Client: The target is a C2H2-type domain-containing protein from the Asgard group: MSLDEIPNQITVSLGRRGFDPIHPKQCSKCGNPNQSRLKLLEKIEQDKVIHEKGEKSTIDYKIQCLNCQNIFYIRLQHLIHYQEDEEKRVTTKVNILDVNKNDLGWLGNY

The starting antibody Fv, numbered sequentially along each chain, is: VH: EVKLEESGGGLVQPGGSMKLSCAASGFTFSKVSMDWVRQSPEKGLEWVAEIRNKKKDYAIHYAESVKGRFTVSRDDSKSSVYLQMNSLRAEDTGIYYCSGKSFDYWGQGTLVTVSA VL: QVVLTQSPGIMSASPGEKVTITCSASSSDLFLYWFQQKPGTSPKLWIYSESNLSSGVPARFRGSGSGTSYSLTISRMEAEDAATYYCQQIFEDPRTFGGGTKLEIK

A model of the two together, with the target as the first chain:
Amino acid sequence: MSLDEIPNQITVSLGRRGFDPIHPKQCSKCGNPNQSRLKLLEKIEQDKVIHEKGEKSTIDYKIQCLNCQNIFYIRLQHLIHYQEDEEKRVTTKVNILDVNKNDLGWLGNY
Amino acid sequence: EVKLEESGGGLVQPGGSMKLSCAASGFTFSKVSMDWVRQSPEKGLEWVAEIRNKKKDYAIHYAESVKGRFTVSRDDSKSSVYLQMNSLRAEDTGIYYCSGKSFDYWGQGTLVTVSA
Amino acid sequence: QVVLTQSPGIMSASPGEKVTITCSASSSDLFLYWFQQKPGTSPKLWIYSESNLSSGVPARFRGSGSGTSYSLTISRMEAEDAATYYCQQIFEDPRTFGGGTKLEIK
């Protein structure tokens, strides 16, 4: 069980001047970006939500920062919108949550 | 180039009827589900009806506000979708758009005014 | 049915100003679309699947949100951004739109 399913960086959407890649694997409190200092405590998979027009699945990675002992979550949501004739739109949203699962913000999509 | 063109709008009295048409080109019409969406200043955009493509057996869905009064249909040989509106009410006034492929395609709209 | 509540209903912004428009949903686990509409034209799909910009949409636009709270943000307002913006959900029937936010340039 590892953090490898979370990308090391996300390019924020098209065309933003002075691109700042987002690095999702960082502590929500101290900002520590060193992945060797982030301990995965638990991978929590929610049941897939399925509608006629699409799917949403959610995975929460519970993480402890070994530098400041903060416990937080990185949430991946896989979003699939079924188009006509087997075409589909796919995206993965990345959010960061505090220990109580309060949403601290959207980090980016890929 | 995808093109959708609505027609058939106009002035109608409450309780009256009207039929809208939407002619399509630039894509394989029989493979695309079509929607009607209306717009008014008071309510903004409001989904009205869907008719699915041939693969989905032309399944039809309506907004509750129009169910029983409106009928959507399509003719794939003419690349056209239709909206028959009966028992019209003042609150049905608005610009009616045809839209397709999960709202990727939009026509220019046709104005329907229901007024005494 | 799912109710989408947009806020504010109308706002003005000066060139260069950051703009945030919100869309609040009555249920979670939805996919959110955003449309831009200028007077006399049909709506245009602007942001799909909550945060993906449609082709040709300027990078100053950003979609975000999760759960029941979603937003459209313009990092630096431009005159051409003056329009009405609608959120929409399409995964629960009946499909529903928000009430719209009219954005004006000062």

Consultant: All structures and outcomes here are computed predictions, and none is confirmed by experiment.

Client: Does the VL S49Y + VL F91Q variant bind less well than the starting design?

Consultant: Yes, it is predicted to bind less well. VL S49, in CDR-L2, only grazes the target, while VL F91, in CDR-L3, lies against target H51 and G54. The variant has no reliable placement, so new contacts cannot explain the drop.

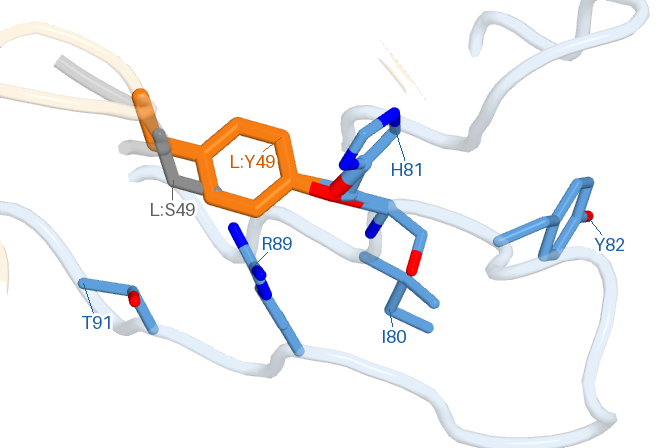
VL S49Y near target H81, R89 and T91, with the old side chain gray, the new one orange and target residues blue. Throughout, dashed lines are the polar contacts of just the one model drawn; the discussion ignores those that don't recur across predictions.

Client: Is VL S51I + VL I90L likely to hurt the interaction?

Consultant: No, it should help greatly. In CDR-L2, VL I51 gives up serine's hydrogen bond to target N109, keeps W106 and adds packing against T91 and K93. VL L90 meets target H81 as isoleucine did. Extra nonpolar contact plausibly helps, though neither mutation is isolated. This becomes the current lead.

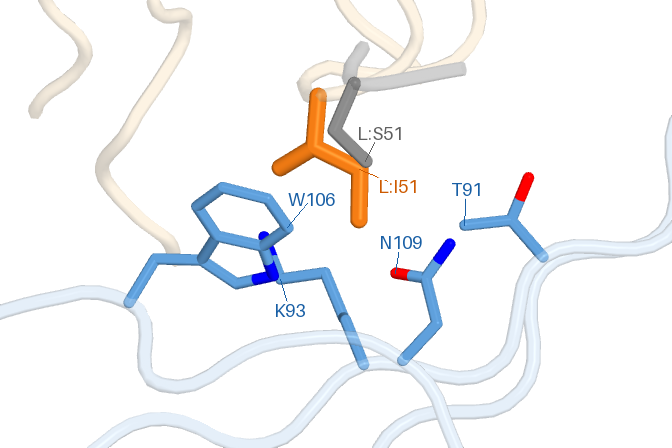
VL S51I with target T91, K93, W106 and N109.

Client: How does VH K31H + VH D104S compare with the current lead?

Consultant: Its predicted affinity falls short. VH H31, in CDR-H1, adds a hydrogen bond to target D85, but in CDR-H3, VH S104 reduces a salt bridge with target R89 to a hydrogen bond. Losing charges that complement the target may be the cost.

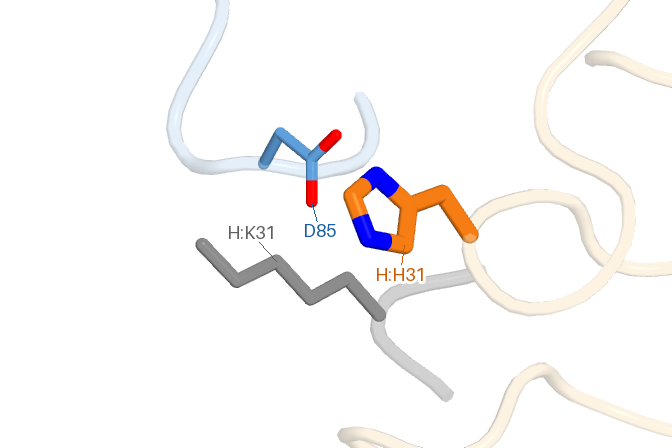
VH K31H with target D85.

Client: Would VH S33A + VL F31H make binding worse or better?

Consultant: Worse, the prediction says. VH A33 loses the side-chain hydrogen bond to target E84. In CDR-L1, VL F31 spans target E55, K56, L79, I80 and H81, whereas the more polar histidine reaches only L79 and H81. Either mutation could be responsible.

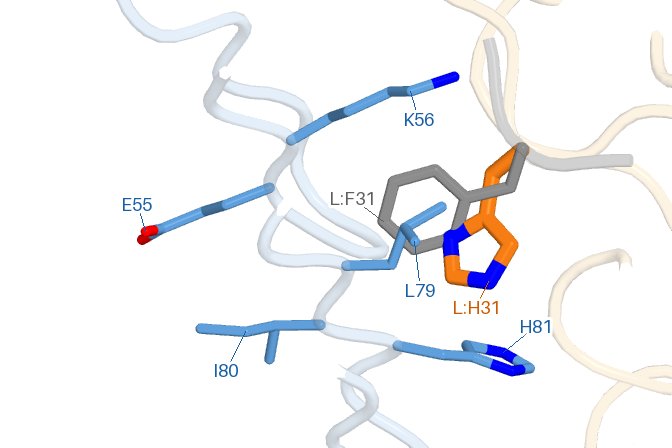
VL F31H with target E55, K56, L79, I80 and H81.

Client: Could VH K55R + VL E50S give a tighter hold?

Consultant: No, a much looser hold is expected, and the antibody shifts position. VH residue 55 only brushes target E86 either way. VL S50, in CDR-L2, loses glutamate's salt bridge to target K93 and its packing against L79, which seems the likelier cause.

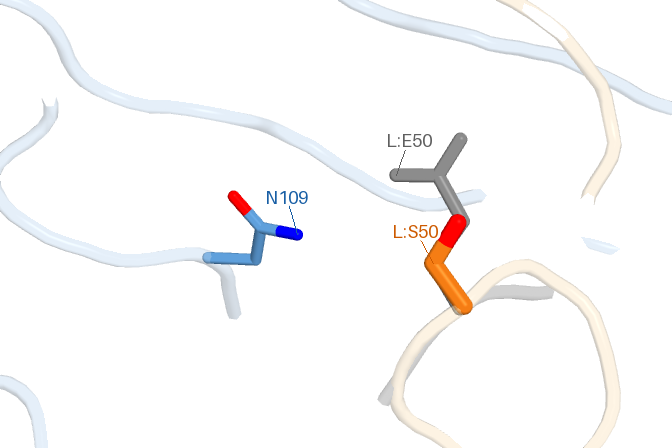
VL E50S near target N109, with the old binder laid onto the new pose.

Client: Where does VH K31D + VL D29G stand against the current lead?

Consultant: Far behind in predicted binding. VH D31 puts a negative charge beside target D85, probably repelling it where lysine was compatible. VL G29 also has no side chain to rest on target V49, as aspartate did.

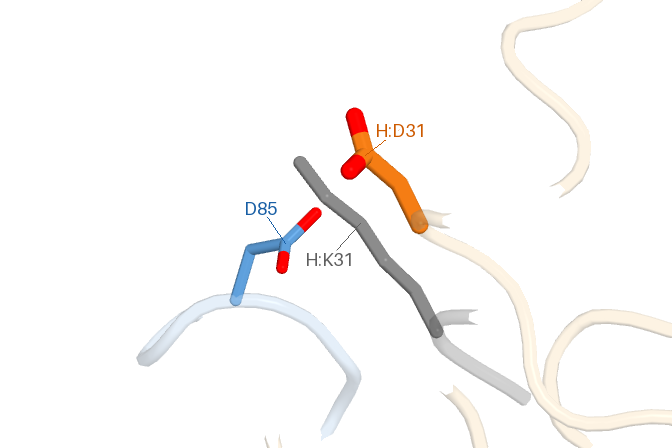
VH K31D with target D85.

Client: Does VL F31H + VL E50W bind less well than the current lead?

Consultant: Yes, far less well in the prediction. It replaces both the ring spanning target L79 and H81 and the acid paired with target K93. No trustworthy arrangement emerges, so the new contacts are unknown.

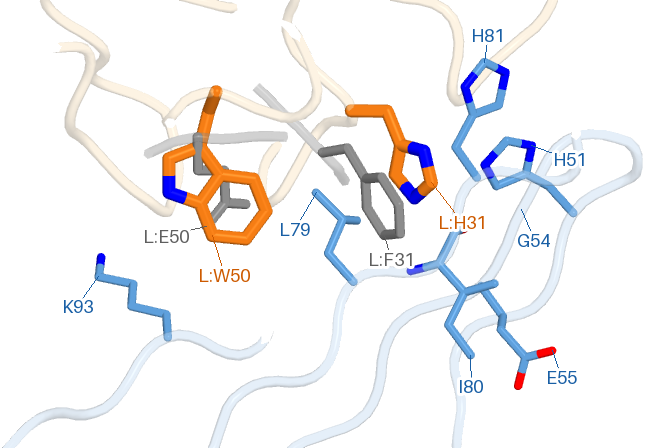
VL F31H + VL E50W near target L79, H81 and K93.

Client: Is VH N53S + VL F31L likely to hurt?

Consultant: No, it should help. In CDR-H2, VH N53 hardly reaches target E84, while serine hydrogen-bonds to D85. VL L31 keeps only target L79 and H81, just as histidine did, so that narrower footprint cannot explain the different outcomes. Leucine's nonpolar character may suit the spot, or the serine may supply the gain. This is now the current lead.

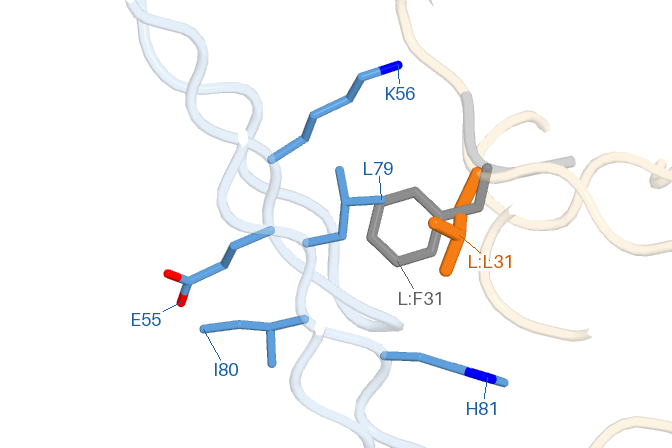
VL F31L with target E55, K56, L79, I80 and H81.

Client: How does VL L30I + VL Y33F compare?

Consultant: It is predicted to outperform the current lead and takes its place. VL I30 keeps the backbone hydrogen bond to target K56. VL F33 still packs against target H81 but loses tyrosine's hydrogen bonds to H81 and R89, so the hydroxyl looks dispensable. The gain may come from CDR-L3, where VL L90, VL F91 and VL D93 newly engage target K53, K56 and H51, respectively.

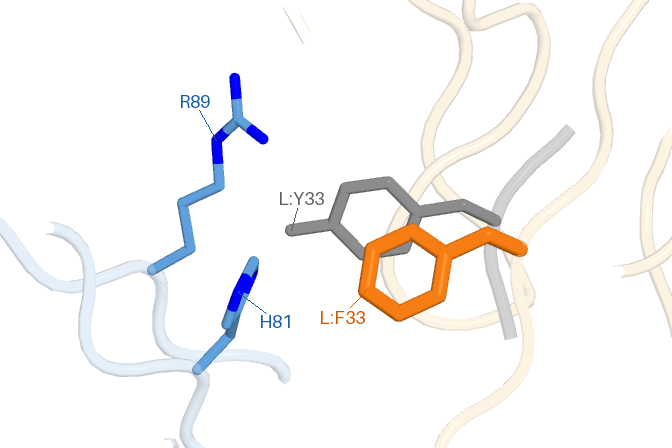
VL Y33F with target H81 and R89.

Client: Would VL E50F + VL D93N make binding worse or better?

Consultant: Much worse, as modelled. VL F50 lies against target L79 and K93 but cannot form the salt bridge, suggesting that packing is no substitute for charge here. VL N93 also loses aspartate's hydrogen bond and packing with target H51.

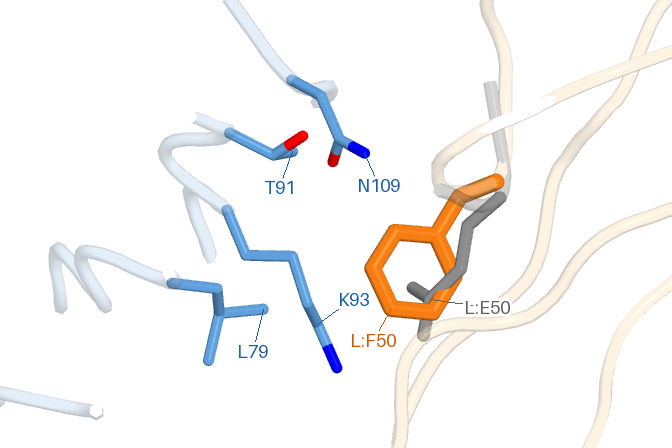
VL E50F with target L79 and K93, the old binder laid onto the new pose.

Client: Could VL L90Y + VL F91W tighten the hold?

Consultant: No, the predicted hold is looser. VL Y90 adds a hydrogen bond to target H81, and VL W91 trades target V49 for K53. Nearby, VL D93 loses target H51, so the larger rings may disturb the loop's fit.

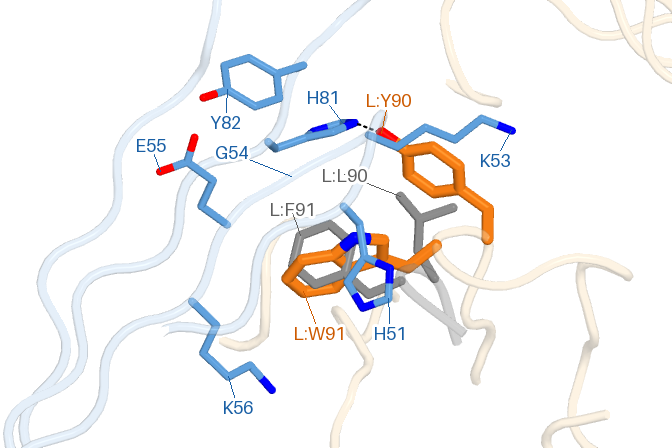
VL L90Y + VL F91W with target H51, K53, K56 and H81.

Client: Where does VL F91P + VL D93S stand?

Consultant: Behind the current lead in predicted binding. VL F91 covers target V49, H51, G54, E55 and K56, but proline reaches only H51 and K53. VL S93 makes no lasting contact, so the loop's grip probably suffers at both positions.

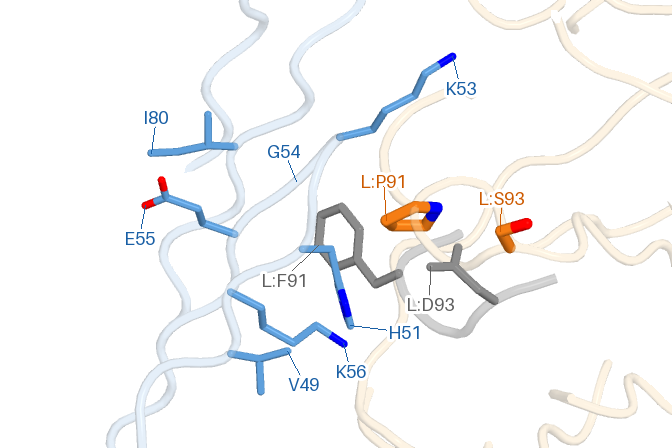
VL F91P + VL D93S near target V49, H51, K53 and K56.

Client: Does VH S102L + VL E50Y bind less well than the current lead?

Consultant: Yes, it is expected to bind far less well. VH S102 only skims target H81 and Q83, while tyrosine removes the charge facing target K93. That loss is a plausible cause, but the placement is too uncertain to show new contacts.

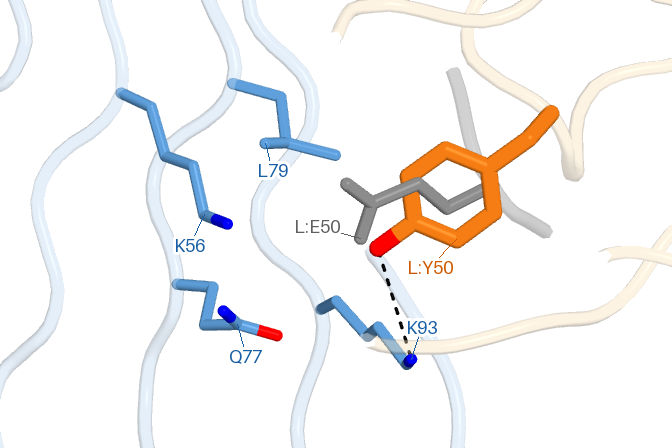
VL E50Y near target K56, Q77, L79 and K93.

Client: Is VH S33V + VH D104E likely to hurt?

Consultant: No, predicted binding stays about the same. VH V33 packs against target E84, which serine scarcely touches in the current lead. VH E104 keeps the salt bridge to target R89 but drops the hydrogen bond to Q83, and VH K101 loses its pairing with target E87. Gains and losses may cancel, and the current lead stays.

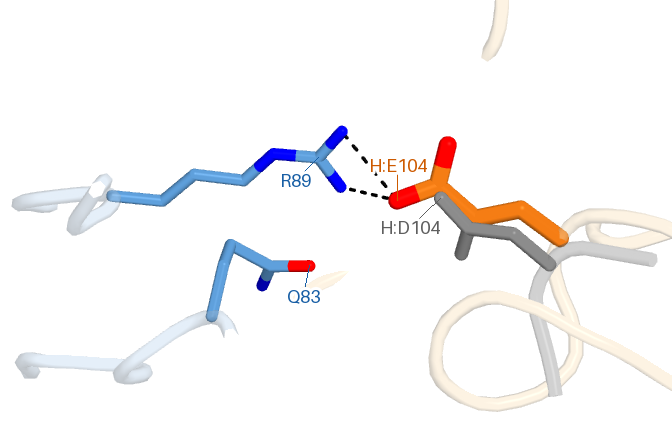
VH D104E with target Q83 and R89.

Client: How does VL I51S + VL F91G compare?

Consultant: Its predicted affinity falls short of the current lead's. VL S51 regains the hydrogen bond to target N109 but loses packing against T91. VL G91 surrenders the ring's broad contact and hardly reaches target H51. Both remove nonpolar surface, which likely matters.

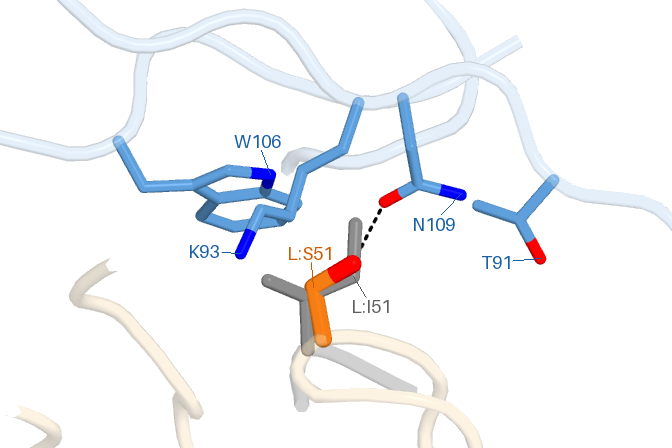
VL I51S with target T91, K93, W106 and N109.

Client: Which design is best overall?

Consultant: The one carrying VH N53S + VL L30I + VL F31L + VL Y33F + VL S51I + VL I90L. It has a confidently modelled interface and is predicted to bind far better than the start: VH: EVKLEESGGGLVQPGGSMKLSCAASGFTFSKVSMDWVRQSPEKGLEWVAEIRSKKKDYAIHYAESVKGRFTVSRDDSKSSVYLQMNSLRAEDTGIYYCSGKSFDYWGQGTLVTVSA VL: QVVLTQSPGIMSASPGEKVTITCSASSSDILLFWFQQKPGTSPKLWIYSEINLSSGVPARFRGSGSGTSYSLTISRMEAEDAATYYCQQLFEDPRTFGGGTKLEIK

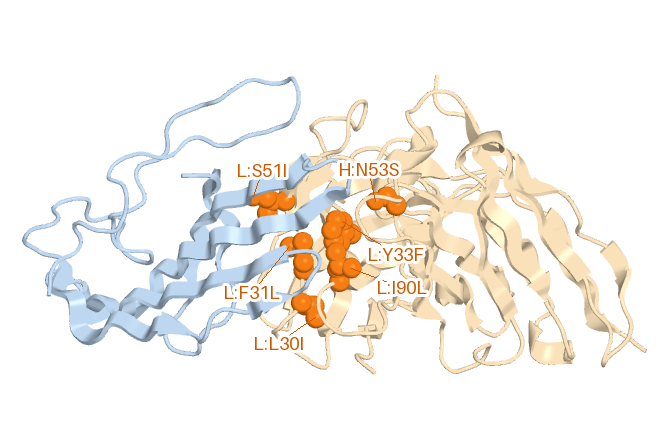
The whole final complex, with the target pale blue, the binder pale orange and side chains that differ from the start as orange spheres.

Client: What does this target want from a binder?

Consultant: The predictions favor nonpolar VL side chains against its strands: L31, F33 and L90 around target H81, I51 against target T91, K93 and W106, and F91 across target V49, H51 and G54 to K56. They also favor complementary charges: VL E50 facing target K93, an acid at VH 104 facing target R89, and VH K101 facing target E87. VL D93 and VH S53 offer hydrogen bonds to target H51 and D85, respectively.

Since mutations come in pairs, each preference is an inference. The clearest warning is against replacing VL E50, because every variant that does so is predicted to bind far worse. The predictions also discourage an acid at VH 31 beside target D85, neutral replacements for VH D104 or VL D93, and exchanging VL F91 for a smaller, polar or bulkier residue.